Side-chain swaps in a minibinder against endoribonuclease YbeY

A tyrosine on a helix, with a second tyrosine one turn along and an exposed strand edge nearby, marks this site on endoribonuclease YbeY from Alphaproteobacteria. Facing it is an 88-residue minibinder. However believable they seem, all the structures and binding effects here are computed, and none is measured.

Target sequence: MVGSNIVINFDIVNKDWGKLEAYGLAYEAIKNTLDTCKKVDSEITIRLTDDKEMRALNKKWRKKNSLTNVLAFPNNTKLDSHEQSKYIGDIILCYNVVKQEAKQRNISFSDHMVHLIVHGILHLCGYDHIRKSDEENMMKYEKLLLNEVGIKDPYICYN

Starting binder sequence: MSDDLEQYIRVLNLIIQVAIGDAKNKKQKKKLQKLYKEFKKAGDDEKKKKKVAKKLVKLMKKFGLKQLYRVINEKGKKAGNDILKDLN

At the start, the binder's first helix lies against the target's Phe10, Tyr23 and Tyr27, while binder Leu68 and Arg70 form backbone hydrogen bonds with the target strand. Each round makes its swaps in the current lead, the best binder so far.

Round 1. Binder Gln17, in the first helix, rests against target Glu21 and Tyr23. What does Gln17Glu do?

Prediction: Affinity is expected to fall, and the variant has no reliable bound position. Glutamate keeps the shape of glutamine but brings a negative charge, which target Glu21 probably repels.

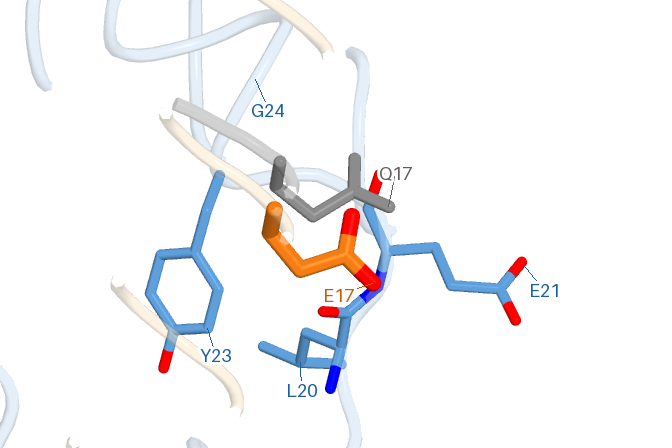
Gln17Glu, with the old side chain in gray, the new one in orange, and target Leu20, Glu21, Tyr23 and Gly24 in blue. Throughout, dashed lines are the polar contacts of just the one model drawn; only those that persist from model to model count as bonds in the text.

Round 2. What if Gln17Val puts a small hydrophobic group beside the same target residues, Glu21 and Tyr23?

Prediction: This is a predicted loss, with the binder's placement uncertain. Valine may lack the reach and the polar tip that this spot calls for.

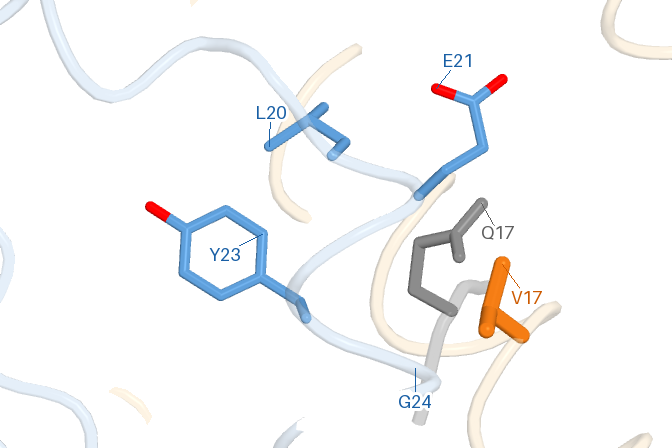
Gln17Val beside target Leu20, Glu21, Tyr23 and Gly24.

Round 3. Binder Leu14 packs against target Phe10 and Tyr23, and Tyr69, on the binder's strand, grazes target Ile8 and Phe10. How do Leu14Tyr and Tyr69Gln fare together?

Prediction: The pair is expected to reduce affinity, and no dependable complex emerges. Tyrosine may crowd the space that leucine fills, though either swap could be responsible.

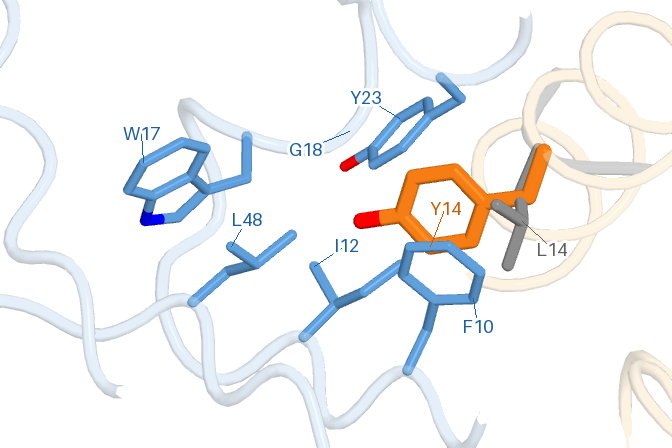
Leu14Tyr overlaid on the earlier pose, near target Phe10, Ile12 and Tyr23.

Round 4. Val71, on the binder's strand, only brushes target Phe10. What comes of Val71Ile?

Prediction: Predicted affinity is lower, and the binding arrangement is unresolved. So light a contact does not explain why one extra carbon matters.

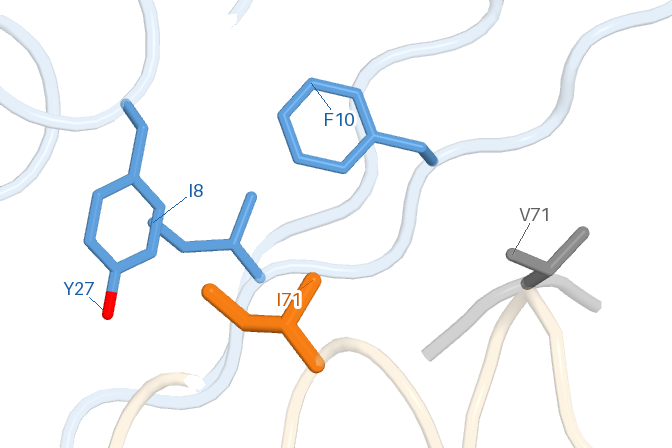
Val71Ile overlaid on the earlier pose, with target Ile8, Phe10 and Tyr27.

Round 5. Gly21, in the binder's first helix, skims target Gly24, Tyr27 and Glu28, while binder loop residue Leu87 has no lasting target contact. What about Gly21Met with Leu87Phe?

Prediction: The result is a predicted loss, without a trustworthy pose. Methionine may be too long for the gap between the helices, but its effect cannot be separated from that of Leu87Phe.

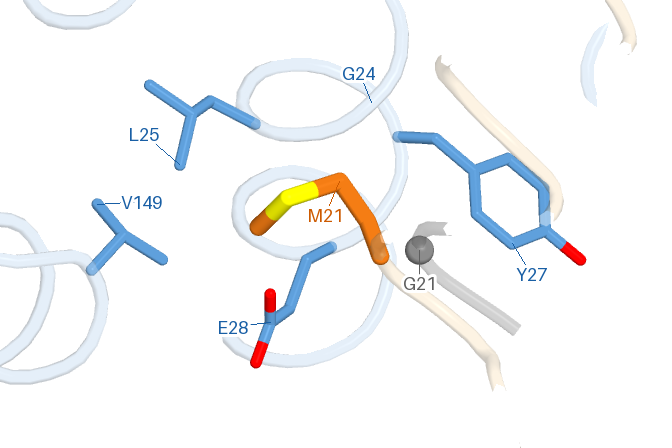
Gly21Met overlaid on the earlier pose, facing target Gly24, Tyr27 and Glu28.

Round 6. How does Gly21Val change things at that same glancing contact with target Gly24, Tyr27 and Glu28?

Prediction: It brings a large predicted gain and becomes the current lead. Val21 now packs against all three residues, plausibly filling the hollow over target Gly24, which has no side chain. Binder Gln17 also gains hydrogen bonds to the backbone of target Leu20 and Tyr23. Binder Leu68 loses its bond to target Ile8, and binder Ile72 its packing against target Asp11.

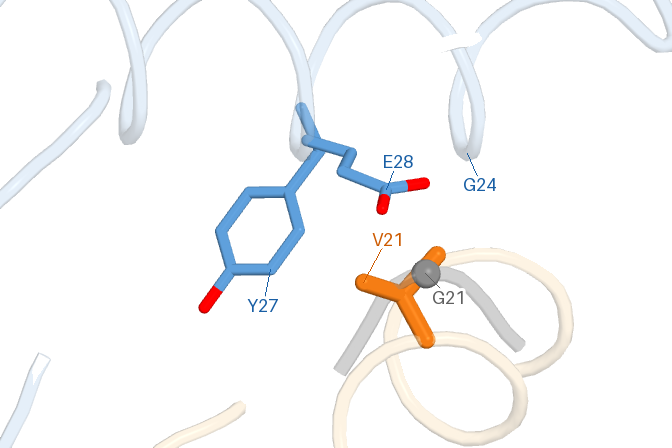
Gly21Val facing target Gly24, Tyr27 and Glu28.

Round 7. Binder Gln17 now hydrogen-bonds to the backbone of target Leu20, Tyr23 and Gly24, and still lies against Glu21 and Tyr23. What follows from Gln17Phe?

Prediction: Predicted affinity is much lower, and the binder cannot be placed with confidence. A phenyl ring cannot replace those hydrogen bonds, which is a likely cause.

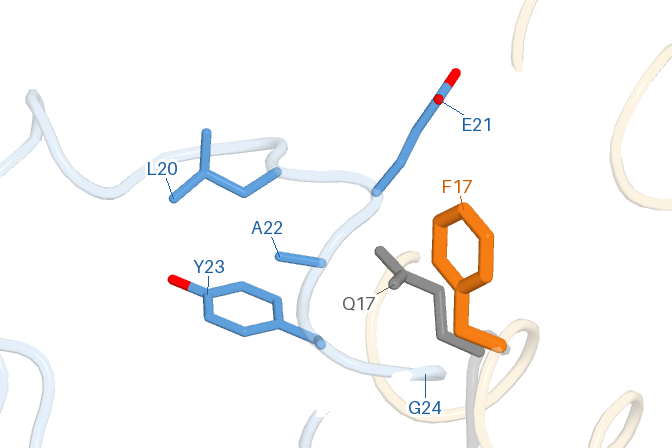
Gln17Phe beside target residues Leu20 through Gly24.

Round 8. With Val21 present and binder Gln17 bonded to that stretch of target backbone, how does Gln17Glu fare?

Prediction: A large loss is predicted, with no settled pose. Glutamine's amide can both donate and accept hydrogen bonds. Charged glutamate can only accept them, so it probably leaves a backbone carbonyl unpartnered as well as repelling target Glu21.

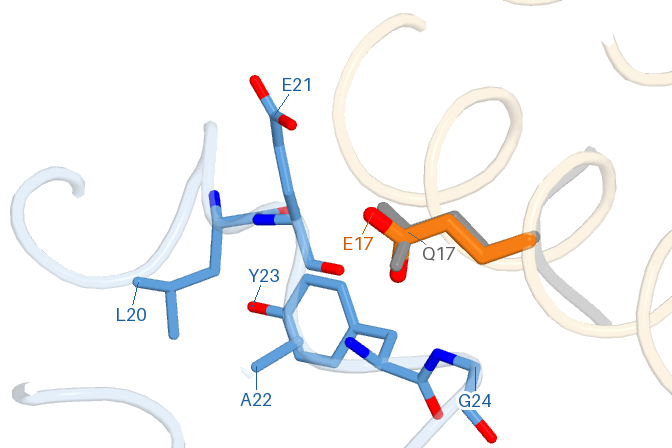
Gln17Glu overlaid on the earlier pose, beside target Leu20 through Gly24.

Round 9. Lys75, in the binder's fourth helix, sits close to another positive charge, target Arg47. What is the effect of Lys75Val?

Prediction: The swap is expected to reduce affinity sharply, and it leaves the docking uncertain. The contacts do not explain this, since removing a like charge should ease repulsion. Valine's poor fit in helices is one possibility.

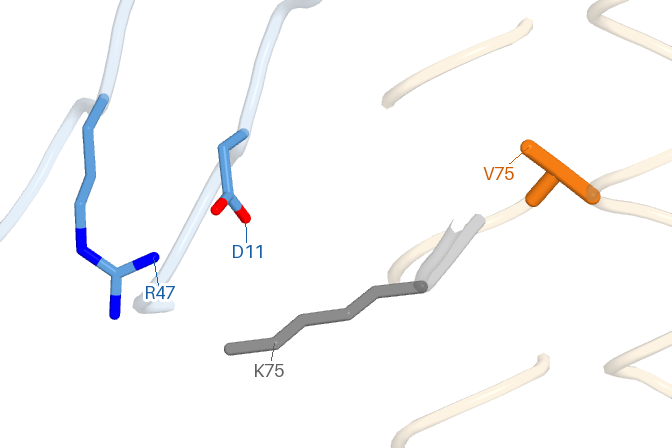
Lys75Val overlaid on the earlier pose, near target Asp11 and Arg47.

Round 10. Binder Leu14 lies against the rings of target Phe10 and Tyr23. What happens with Leu14His?

Prediction: There is a large predicted loss, and no convincing bound structure. Polar, flat histidine is probably a poor substitute for leucine on this hydrophobic patch.

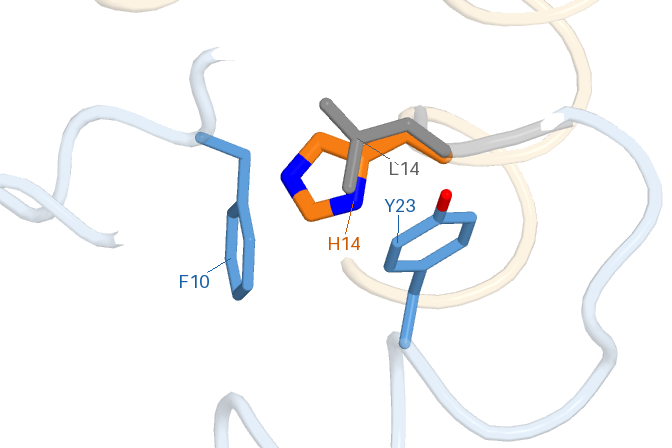
Leu14His overlaid on the earlier pose, with target Phe10 and Tyr23.

Round 11. Binder Gln17 bonds to the backbone of target Leu20, Tyr23 and Gly24, while binder loop residue Asn73 lightly touches target Asn9, Phe10 and Asp11. What do Gln17Val and Asn73Tyr do together?

Prediction: Predicted affinity drops steeply. The binder shifts, with Val17 against target Tyr23 and Gly24, and Tyr73 against target Asp11 and Ile12. The Gln17 hydrogen bonds vanish, as does one from binder Asn13 to the backbone of target Gly18. New packing apparently fails to make up for them, though neither swap is isolated here.

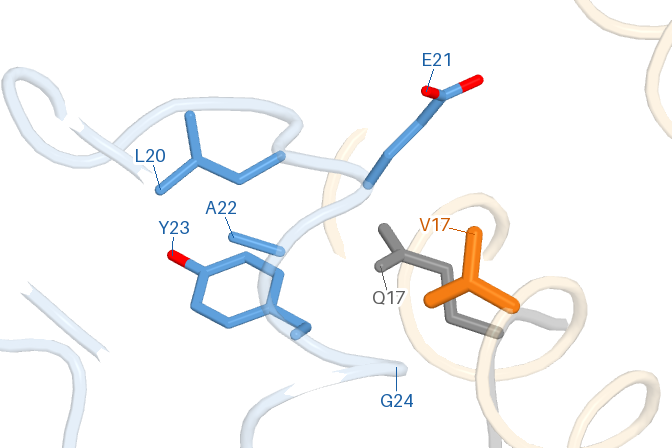
Gln17Val beside target Leu20 through Gly24.

Round 12. Neither Gln7 in the binder's first helix nor Gly80 in its fourth keeps steady contact with the target. What results from Gln7Trp with Gly80Gln?

Prediction: The pair is expected to enhance affinity, and both swaps join the current lead. Trp7 reaches target Ile12, while Gln80 still has no regular target partner. Binder Tyr69 gains packing against target Phe10 and Tyr27, and binder Arg70 recovers a backbone bond to target Ile8. Tryptophan may bury more hydrophobic surface and glutamine may steady its helix, but the credit cannot be divided.

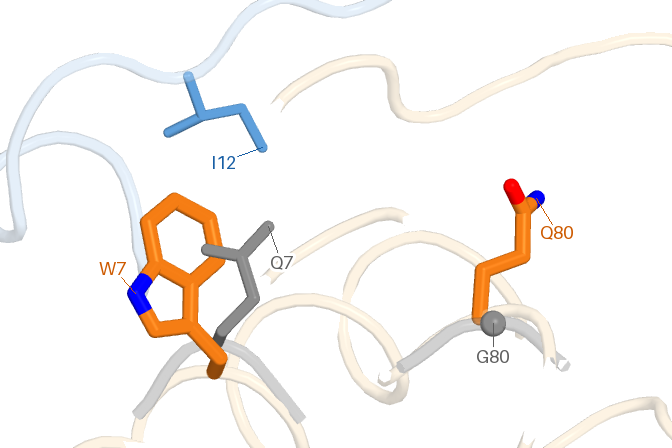
Gln7Trp and Gly80Gln, shown with target Ile12.

Round 13. Binder Gln17 retains its bonds to the backbone of target Leu20, Tyr23 and Gly24. How does Gln17Tyr compare?

Prediction: It gives a large predicted loss. Tyr17 merely packs against target Gly24, and binder Asn13 loses its bonds to the backbone of target Gly18 and Leu20. The bulky ring seems to disturb the neighboring polar contacts without its hydroxyl replacing the amide.

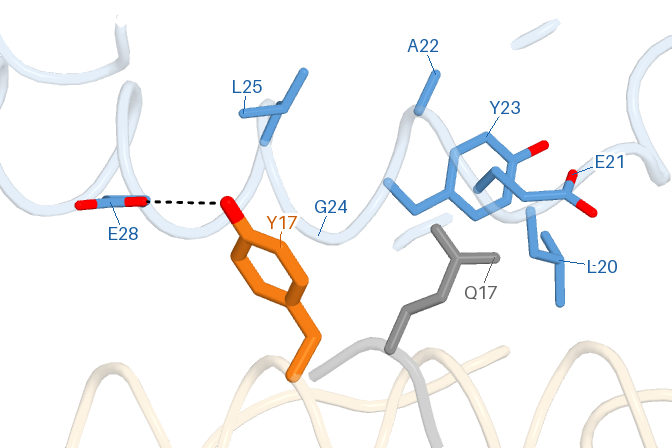
Gln17Tyr near target Leu20, Glu21, Tyr23, Gly24 and Glu28.

Round 14. Arg10, in the binder's first helix, leans on target Lys15 and Gly18. What does Arg10Ile bring?

Prediction: Predicted affinity is higher, and the swap is carried into the current lead. Ile10 keeps both contacts, while target Lys15 gains a salt bridge with binder Asp3 and packing from binder Trp7. Isoleucine probably supplies the useful nonpolar surface without placing a positive charge beside that lysine.

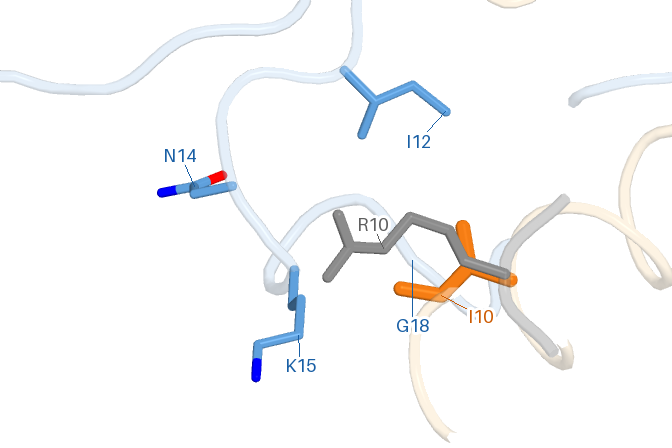
Arg10Ile among target Ile12, Asn14, Lys15 and Gly18.

Round 15. What if Gln17Ile replaces the binder's amide, which bonds to the target backbone and sits against target Glu21 and Tyr23?

Prediction: The swap is expected to reduce affinity. Ile17 retains only the packing against target Glu21, again suggesting that hydrocarbon cannot stand in for the hydrogen bonds.

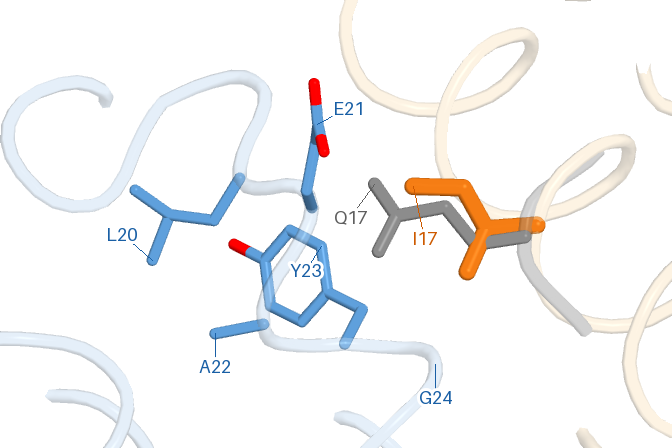
Gln17Ile beside target Leu20 through Gly24.

Round 16. Met1, at the binder's tip, has no persistent target contact, while binder Leu14 meets target Phe10 and Tyr23. How do Met1Tyr and Leu14Ala fare?

Prediction: Predicted affinity is far lower. Tyr1 finds no steady partner, and Ala14 touches target Tyr23 but no longer Phe10. The shortened side chain at position 14 is the likelier cause, although it is not tested alone.

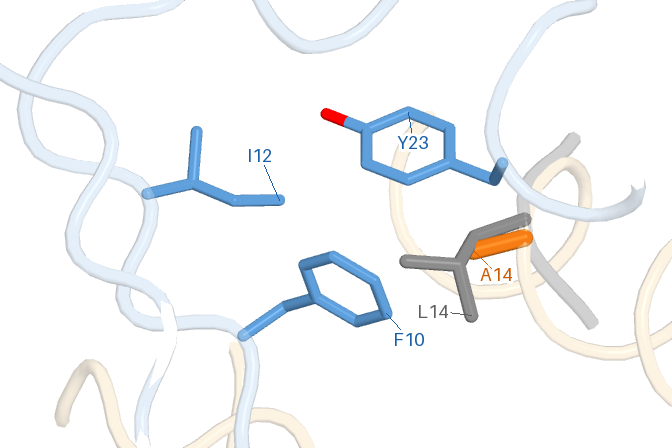
Leu14Ala with target Phe10, Ile12 and Tyr23.

Round 17. In the current lead, binder Asn73 rests on target Ile12 and hydrogen-bonds to its backbone. What does Asn73Leu do?

Prediction: Predicted affinity is essentially unchanged, so the current lead keeps asparagine. Leu73 packs against target Ile12 and Val13, and the added nonpolar contact may roughly offset the lost bond.

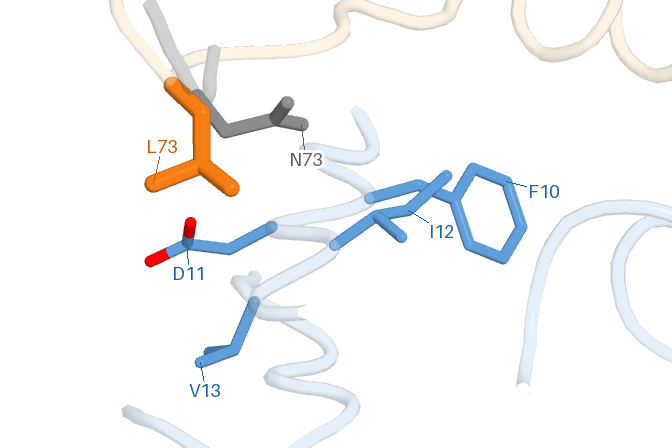
Asn73Leu along target Phe10, Asp11, Ile12 and Val13.

The best design overall carries Gln7Trp, Arg10Ile, Gly21Val and Gly80Gln. Its interface is modelled with confidence, and its predicted affinity is far higher than that of the starting binder.

Final binder sequence: MSDDLEWYIIVLNLIIQVAIVDAKNKKQKKKLQKLYKEFKKAGDDEKKKKKVAKKLVKLMKKFGLKQLYRVINEKGKKAQNDILKDLN

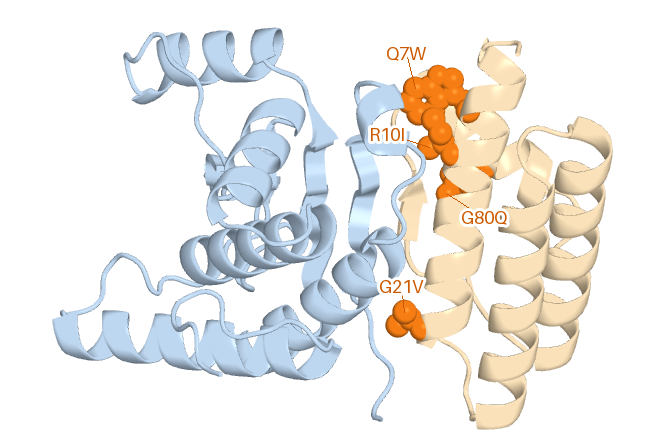
The whole final complex, with the target in pale blue, the binder in pale orange and the side chains that differ from the start as orange spheres.

What does this target want from a binder? The predictions favor a mostly hydrophobic helix face around a precise polar anchor. That anchor is binder Gln17, whose neutral amide bonds to the backbone of target Leu20, Tyr23 and Gly24, with binder Asn13 bonding alongside. Around it, they favor leucine at binder position 14 against target Phe10 and Tyr23, compact valine at 21 over target Gly24, and uncharged isoleucine at 10 beside target Lys15. Tryptophan at 7 covers target Ile12, though its predicted benefit is seen only together with Gln80.

In the final model, binder Arg70 and Ile72 pair with the target strand through their backbones, and binder Tyr69 lies against target Phe10 and Tyr27. Salt bridges line the rim: acidic binder residues meet target Lys15, Lys19 and Lys31, and binder Lys40 meets target Glu21. Binder position 73 accepts either asparagine or leucine.

The predictions argue against acidic, aromatic or branched hydrophobic residues at binder position 17, histidine at 14, and the harmless-looking Val71Ile and Lys75Val. Tyrosine or alanine at 14 and methionine at 21 also look unfavorable, on the weaker evidence of paired swaps.